# Fitting a minibinder to a helix-hairpin-helix protein

How does a small helical protein cover a surface that is part oily and part charged? The site considered here, on a helix-hairpin-helix domain-containing protein from Ideonella livida, places proline, tryptophan and methionine side chains near glutamates and an arginine. A binder must shield the nonpolar groups without stranding charges away from water.

Target sequence: MAQGAPAASATLPAGDAPPRPPWHIDVNRASQAELEMVRGIGPQLSERILQARAAGPFRDWSDLVVRVPGLGPHTARRLSAAGLRLDGQPLAPAGETAPSAGGAPSQPKNRSTS

Starting binder, 93 residues: MLEELERIKEEFLRTLDFEKFRRKSVRFLRDVRREAKRNASSSETRRIKEELRRVFREMFFSILDEVNLSDEEEIRLHLAFKSIYKELEKLPQ

Co-folded model of the target and the binder:
């Protein structure tokens, strides 16, 4: 083995990963093992995702980032590119994710132009 | 235990028979579960389950890296692994 699978590593090297798999994994529905099919989700991260999900499904990507320790905005971008979805939605294009319309801050800049 | 999985992987790499790979992997897991019920403590069963999850995850990415699969074949591999993981989760924690 040139690269032994490291025990319980939270991430795989992402440098040689293909751009996008033709399949997607939904963070609100996937089992632990299915989550781990996403490059970058190892056993520790998948466990944390499931622990957070036990308190209720994730509402949006910002909610996922806030509720899952070790899953920050940079990691969320990589995981979305690697096939992770949230209720069928990829992470919004680079930039801030728009909050839900209800009660959202009145910051007008969340509508990035095309 | 791990020798059997290596043989299953090697056969798959030679044949690209997704259904046979799925079936043999699921049978392997059923055999492990039966043996654990007979001989293993709950802590040992948890360790075995975690090890197998790691091994199958490594196998999944190893196949993706070693074989140039079409999109359709990647979907078939993904579905085979979903089935395998469903069987794996039947091991008690």

All structures and binding effects described here are computed estimates, and none has been tested by experiment.

The target presents Pro22 and Trp23 on a loop, a helical stretch bearing Gln32, Ala33, Glu34, Glu36 and Met37, and then Arg39 on another loop. The starting binder meets these with helix 3, whose contacts run from Arg53 to Asp65, and helix 4, whose contacts run from Asp71 to Tyr85. Each design mutates the best binder so far, called the incumbent, and is compared with it.

## The target's helical stretch and Arg39

We begin with Phe61Lys on helix 3, where the phenylalanine lies against target Met37 and Arg39. Compared with the incumbent, its predicted binding is far worse. Lys61 finds no steady contact and the binder shifts. Binder Arg57 trades hydrogen bonds to the backbone of target Glu36 and Ile41 for a salt bridge with Glu36, while binder Asp65 loses its salt bridge to target Arg39. A flexible cation probably makes a poor substitute for a ring beside methionine and arginine.

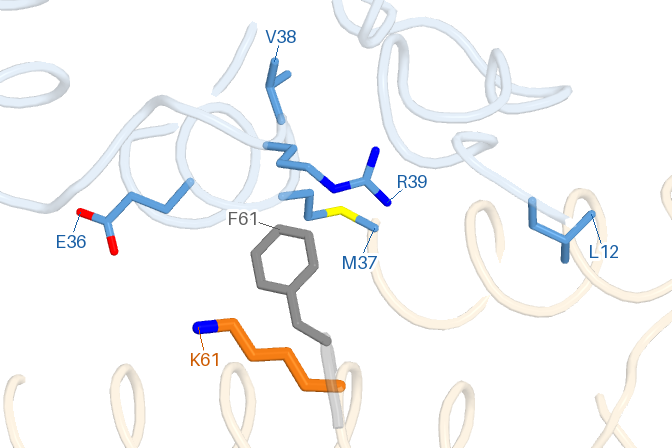
Phe61Lys near target Met37 and Arg39, with the old side chain in gray, the new one in orange and target residues in blue. Each close-up shows one of several predicted models, with close polar atoms joined by dashes; only those that persist from model to model count as bonds in the text.

The next design pairs Tyr85Asn with Leu91Ile. Tyr85, on helix 4, covers target Ala33 and Met37, whereas Leu91 sits in a loop with no lasting target contact. Under these mutations, predicted affinity goes up, and the pair enters the incumbent. Asn85 touches only Ala33, and Ile91 stays off the interface. Binder Glu74 gains a hydrogen bond to target Trp23 and binder Glu89 reaches target Ser31, although binder Lys82 loses its salt bridge to target Glu34. Helix 4 may settle more favorably, but neither mutation can be credited alone.

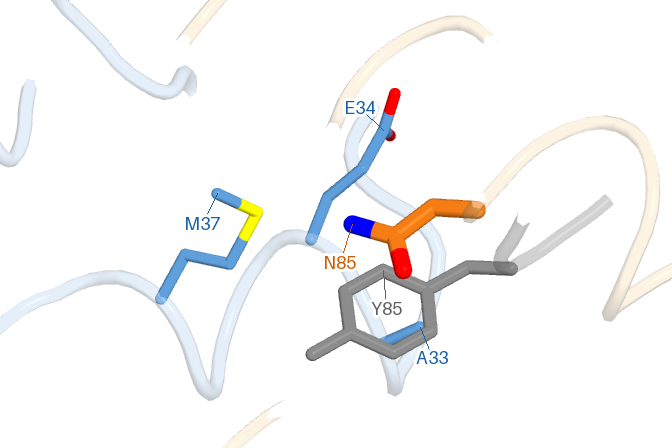
Tyr85Asn beside target Ala33, Glu34 and Met37.

Arg53Met and Leu64Glu both alter helix 3, where Arg53 rests on target Gln32 and Ala33 and Leu64 just grazes target Arg39. The expected effect on affinity is strongly detrimental. The model cannot place this binder reliably, so there are no contacts to interpret. Either the lost positive charge or the added negative one could be responsible.

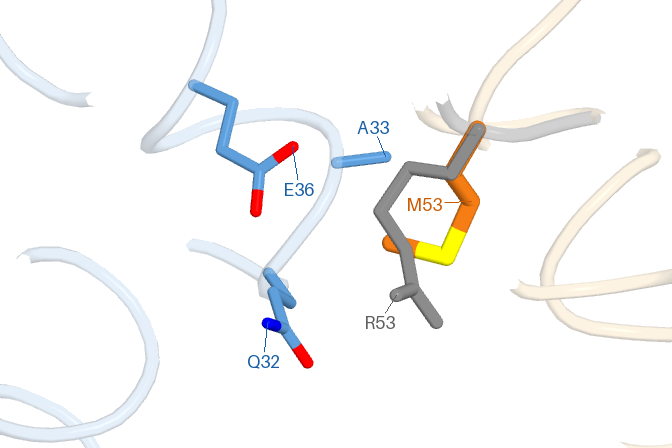
Arg53Met laid onto the earlier pose, near target Gln32, Ala33 and Glu36.

Phe61His again replaces the ring that lies on target Met37 and Arg39. Set against the incumbent, this design is predicted to bind better, and it takes over. His61 keeps both contacts and adds a hydrogen bond to the backbone of Met37. Binder Arg57 again exchanges its backbone hydrogen bonds for a salt bridge with target Glu36. Since that also happens with Lys61, the likelier advantage is histidine itself, a flat ring that can both pack and hydrogen bond.

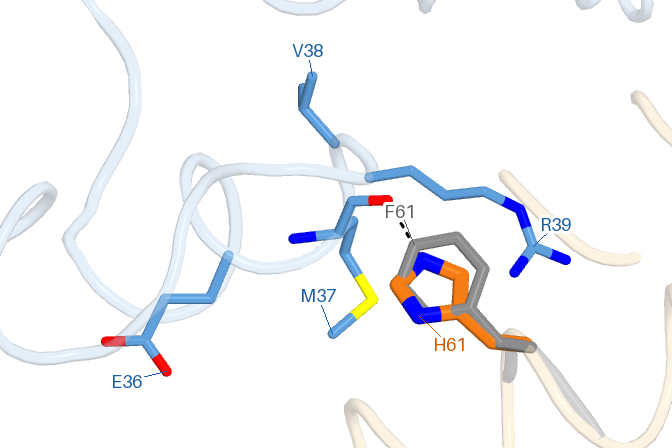
Phe61His near target Met37 and Arg39, with the old binder laid onto the new pose.

## The Pro22 and Trp23 loop

Asp65His and Glu74Trp come together. Asp65 on helix 3 forms a salt bridge with target Arg39, while Glu74 on helix 4 lies along target Pro22 and Trp23 and hydrogen bonds to the latter. With both mutations, predicted affinity falls sharply. No trustworthy binding arrangement emerges. Two carboxylates with specific partners disappear at once, so their contributions cannot be separated here.

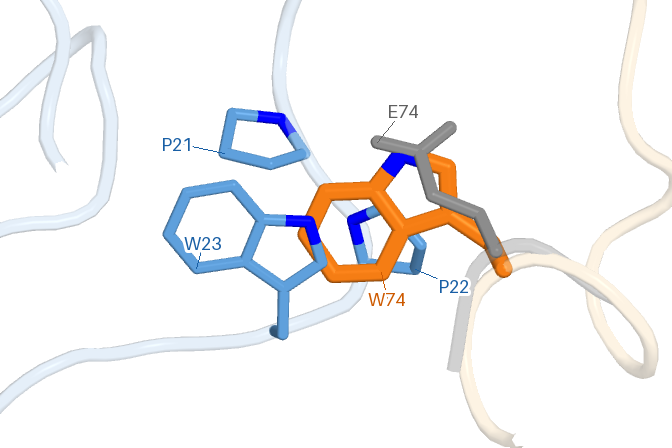
Glu74Trp laid onto the earlier pose, beside target Pro21, Pro22 and Trp23.

Glu74Leu changes only the glutamate that touches target Pro22 and Trp23. Its computed effect on affinity is highly unfavorable. Leu74 retains Pro22 but loses both the packing and the hydrogen bond with Trp23. Tryptophan is largely nonpolar, yet its ring NH is a hydrogen bond donor, and leucine offers no acceptor. That missing partnership plausibly explains the loss.

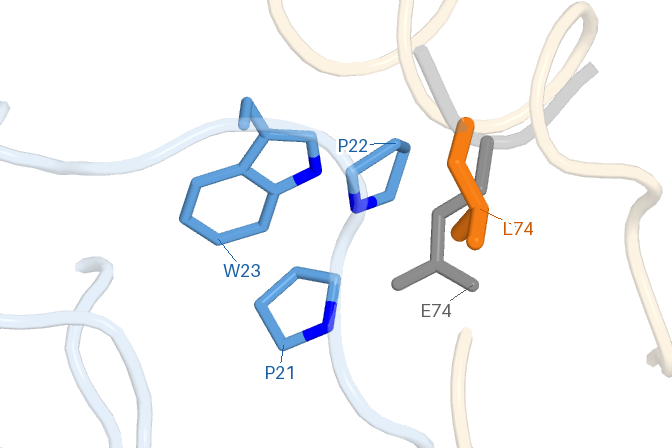
Glu74Leu beside target Pro21, Pro22 and Trp23.

Ile75Met alters the neighboring residue, which sits against target Pro22. Its predicted binding is judged about equivalent, so the incumbent stays. Met75 reaches Trp23 as well as Pro22. The extra contact may be offset by the cost of ordering a more flexible side chain.

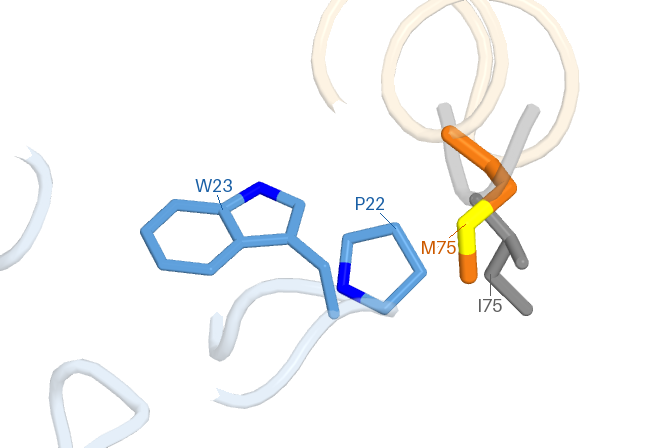
Ile75Met against target Pro22 and Trp23.

## The flanks at Glu36 and Pro22

Arg53His and Arg57Gln replace two arginines a turn apart on helix 3. Arg53 now lies across target Gln32, Ala33 and Glu36, and Arg57 packs against Glu36 and forms a salt bridge with it. Under this pair, modeled affinity drops steeply. The binder's position becomes uncertain. Shortening both side chains and removing positive charge beside a glutamate is a reasonable explanation, though the share of each mutation is unknown.

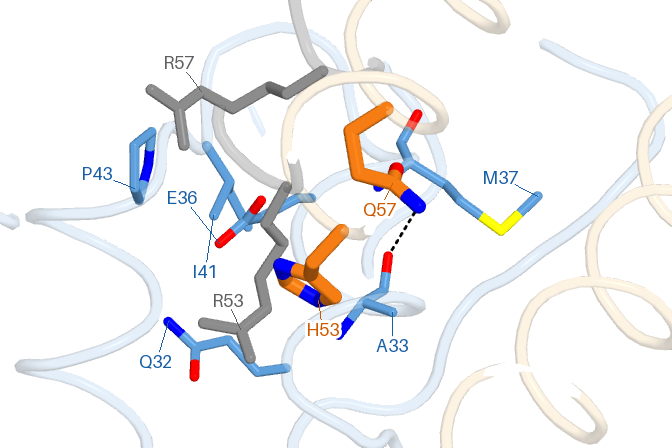
Arg53His and Arg57Gln with target Gln32, Ala33, Glu36 and Pro43.

Arg53Lys with Glu74Tyr changes both flanks: the arginine over target Gln32, Ala33 and Glu36, and the glutamate bonded to target Trp23. The expected effect on affinity is severely detrimental. Again the model settles on no dependable complex. Lysine preserves the charge, but because position 74 is already known to be sensitive, we cannot tell whether lysine would serve at 53.

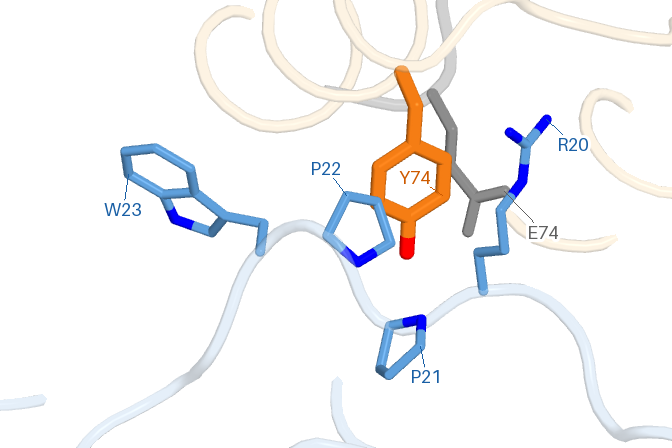
Glu74Tyr beside target Pro21, Pro22 and Trp23.

Arg53Leu changes that arginine alone, with its contacts to target Gln32, Ala33 and Glu36. Relative to the incumbent, predicted binding is much worse. Leu53 touches only Ala33. Binder Arg57 picks up target Pro43, but binder Glu89 loses its packing and backbone hydrogen bond with target Ala33. Arginine's long reach and charged tip appear to suit this polar patch better than a short, branched hydrocarbon.

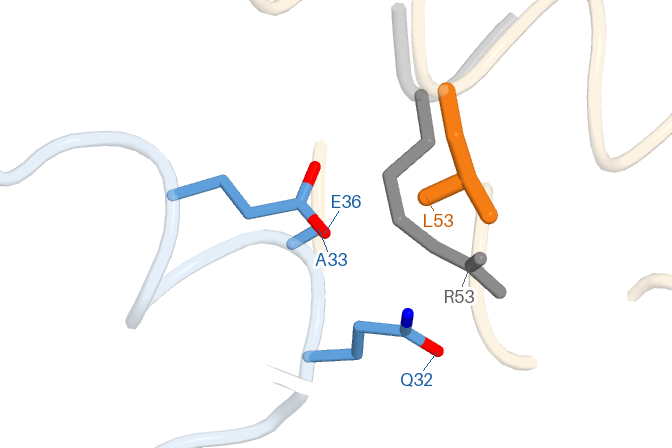
Arg53Leu near target Gln32, Ala33 and Glu36.

Glu74Trp now appears by itself, replacing the side chain that packs along target Pro22 and hydrogen bonds to Trp23. Under this mutation, predicted affinity goes down a long way. Trp74 spreads over target Pro21, Pro22 and Trp23 but makes no hydrogen bond. Binder Asp71 loses target Pro22, and binder Arg53 loses target Glu36. As with leucine, nonpolar contact seems unable to replace the acceptor. Since this mutation is damaging alone, the earlier pair says little about Asp65His.

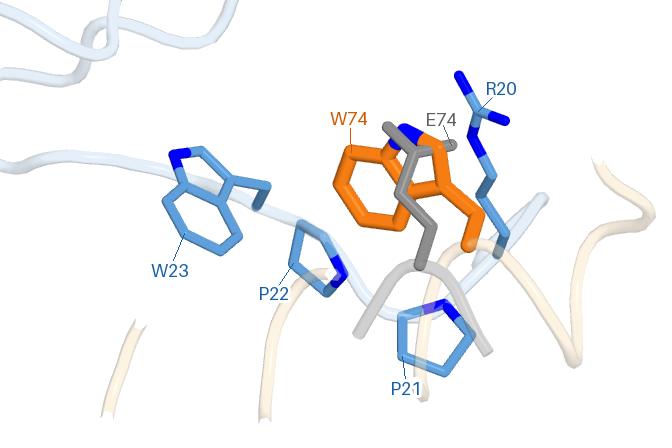
Glu74Trp with target Arg20, Pro21, Pro22 and Trp23.

Asp71Gln lengthens and neutralizes a helix 4 residue that touches target Pro22. The computed effect on affinity is detrimental, though less so than the mutations at 74. Gln71 still touches Pro22, but binder Glu74 no longer packs against target Trp23. The aspartate may help position its neighbor, although the contacts do not show how.

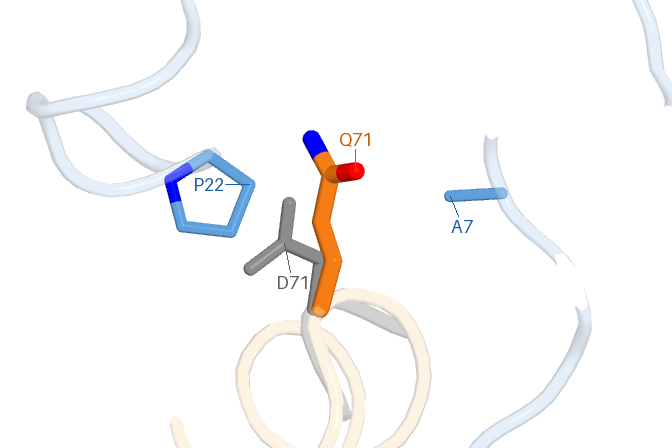
Asp71Gln near target Pro22, with the old binder laid onto the new pose.

## The surface around Trp23 and Met37

Phe60Met replaces the helix 3 ring that spans target Trp23 and Met37. Its predicted binding is about level with that of the incumbent, which is retained. Met60 keeps both contacts, while binder Arg53 loses touch with target Glu36. Nonpolar bulk seems to matter more here than aromaticity.

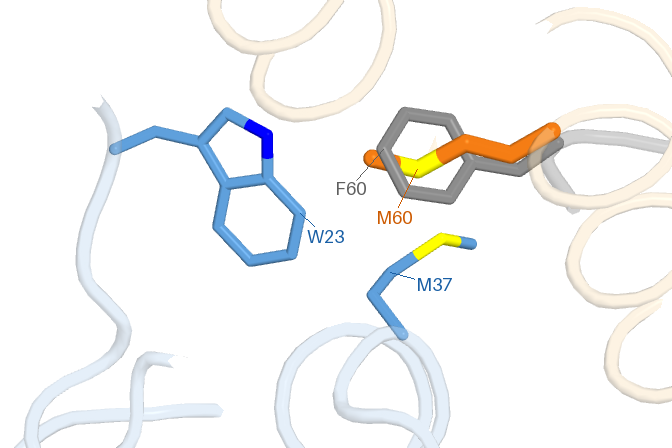
Phe60Met against target Trp23 and Met37.

Asn85Met returns to the helix 4 position that touches target Ala33. Under this mutation, expected affinity holds roughly steady, and asparagine stays. Met85 reaches target Met37 too, as does binder Lys82. Tyrosine also covered Met37 from this position, so that contact appears to offer little extra benefit.

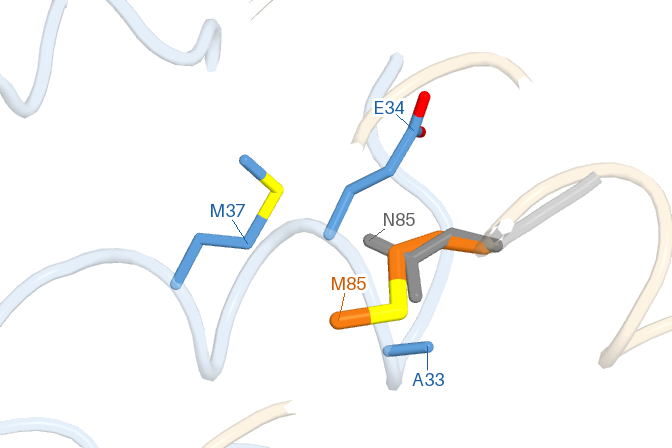
Asn85Met beside target Ala33, Glu34 and Met37.

Phe56Ile and His61Asp both lie on helix 3. Phe56 has no persistent target contact, while His61 packs against target Met37 and Arg39 and hydrogen bonds to the Met37 backbone. The predicted effect on affinity is strongly detrimental, and no reliable placement is found. Aspartate might look like a partner for Arg39, but like lysine it lacks a ring to pack with. Phe56Ile could also disturb the binder's own fold, so the cause remains open.

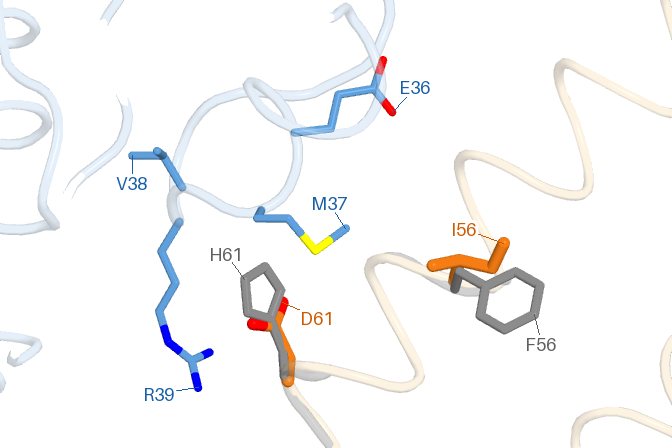
His61Asp and Phe56Ile laid onto the earlier pose, with target Glu36, Met37, Val38 and Arg39.

Phe60Tyr adds a hydroxyl to the ring lying on target Trp23 and Met37. Against the incumbent, its modeled binding is far worse. Tyr60 keeps both contacts, and binder Glu89 loses target Ala33, which hardly explains so large a decline. One inference, consistent with the tolerance of methionine, is that the hydroxyl crowds a nonpolar space or is buried without a partner.

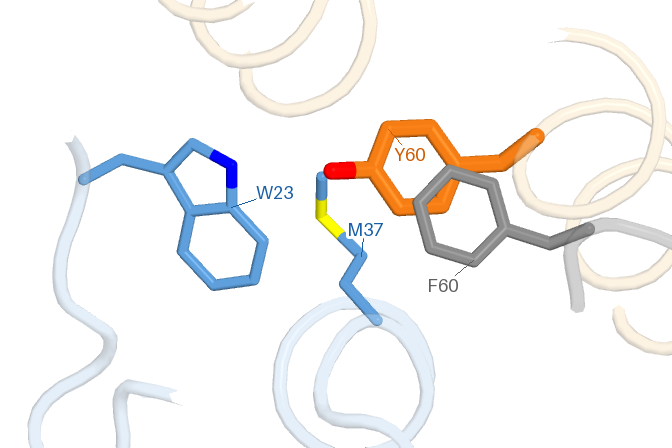
Phe60Tyr against target Trp23 and Met37.

His78Ala trims a helix 4 side chain that rests on target Trp23 and Ile25. Under this mutation, predicted affinity rises, and the design becomes the incumbent. Ala78 keeps only Trp23, but binder Lys82, a turn away, gains a hydrogen bond to the backbone of target His24 and packs against target Met37. Removing the ring probably gives the lysine room to reach the target.

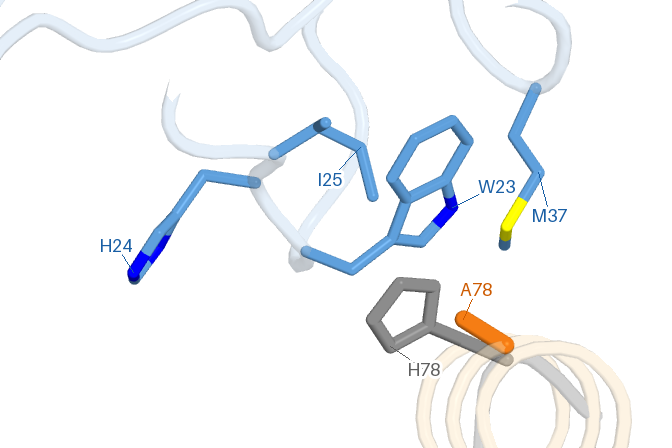
His78Ala near target Trp23, His24, Ile25 and Met37.

Ser41Thr and Ile75Met combine a binder loop residue that makes no stable target contact with the isoleucine on target Pro22. No appreciable effect on affinity is expected, and neither mutation is kept. Thr41 stays off the interface, while Met75 again adds target Trp23 without evident benefit.

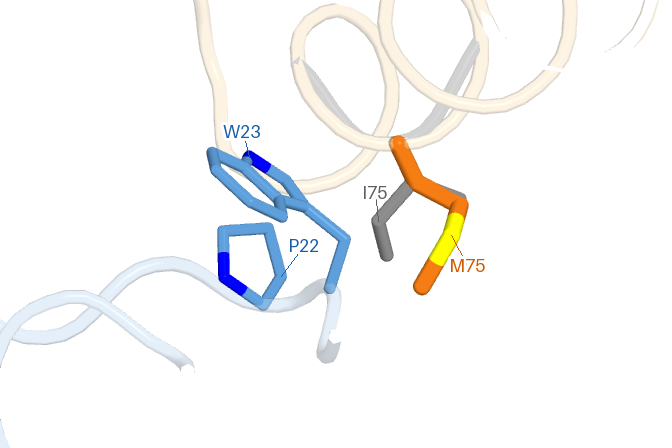
Ile75Met against target Pro22 and Trp23, with the old binder laid onto the new pose.

## What the target asks of a binder

The best design carries Phe61His, His78Ala, Tyr85Asn and Leu91Ile. It is predicted to bind far better than the starting binder, and its interface is modeled with confidence.

Final sequence: MLEELERIKEEFLRTLDFEKFRRKSVRFLRDVRREAKRNASSSETRRIKEELRRVFREMFHSILDEVNLSDEEEIRLALAFKSINKELEKIPQ

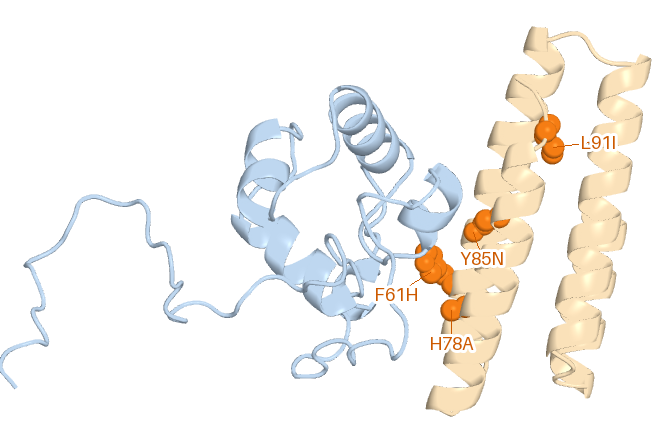
The final complex, with the target in pale blue, the binder in pale orange and side chains that differ from the start as orange spheres.

At the center, the predictions favor nonpolar cover for target Trp23 and Met37. Phenylalanine or methionine serves at binder position 60, and binder Phe81 also touches Met37. Histidine is preferred at 61, although in the final model it retains only its packing on Met37. A small residue at 78 appears to let binder Lys82 reach the backbone of target His24.

On the flanks, the predictions favor specific polar side chains. Binder Glu74 hydrogen bonds to target Trp23, and Asp71 beside it touches target Pro22. Binder Arg53 spans target Gln32, Ala33 and Glu36, while Arg57, never mutated alone, forms the salt bridge to Glu36. Binder positions 75 and 85 are more forgiving, with methionine about matching isoleucine and asparagine, respectively.

The predictions argue against tyrosine at binder position 60, lysine at 61, leucine at 53, glutamine at 71, and leucine or tryptophan at 74. Above all, they discourage trading a well-placed polar group for more hydrophobic contact.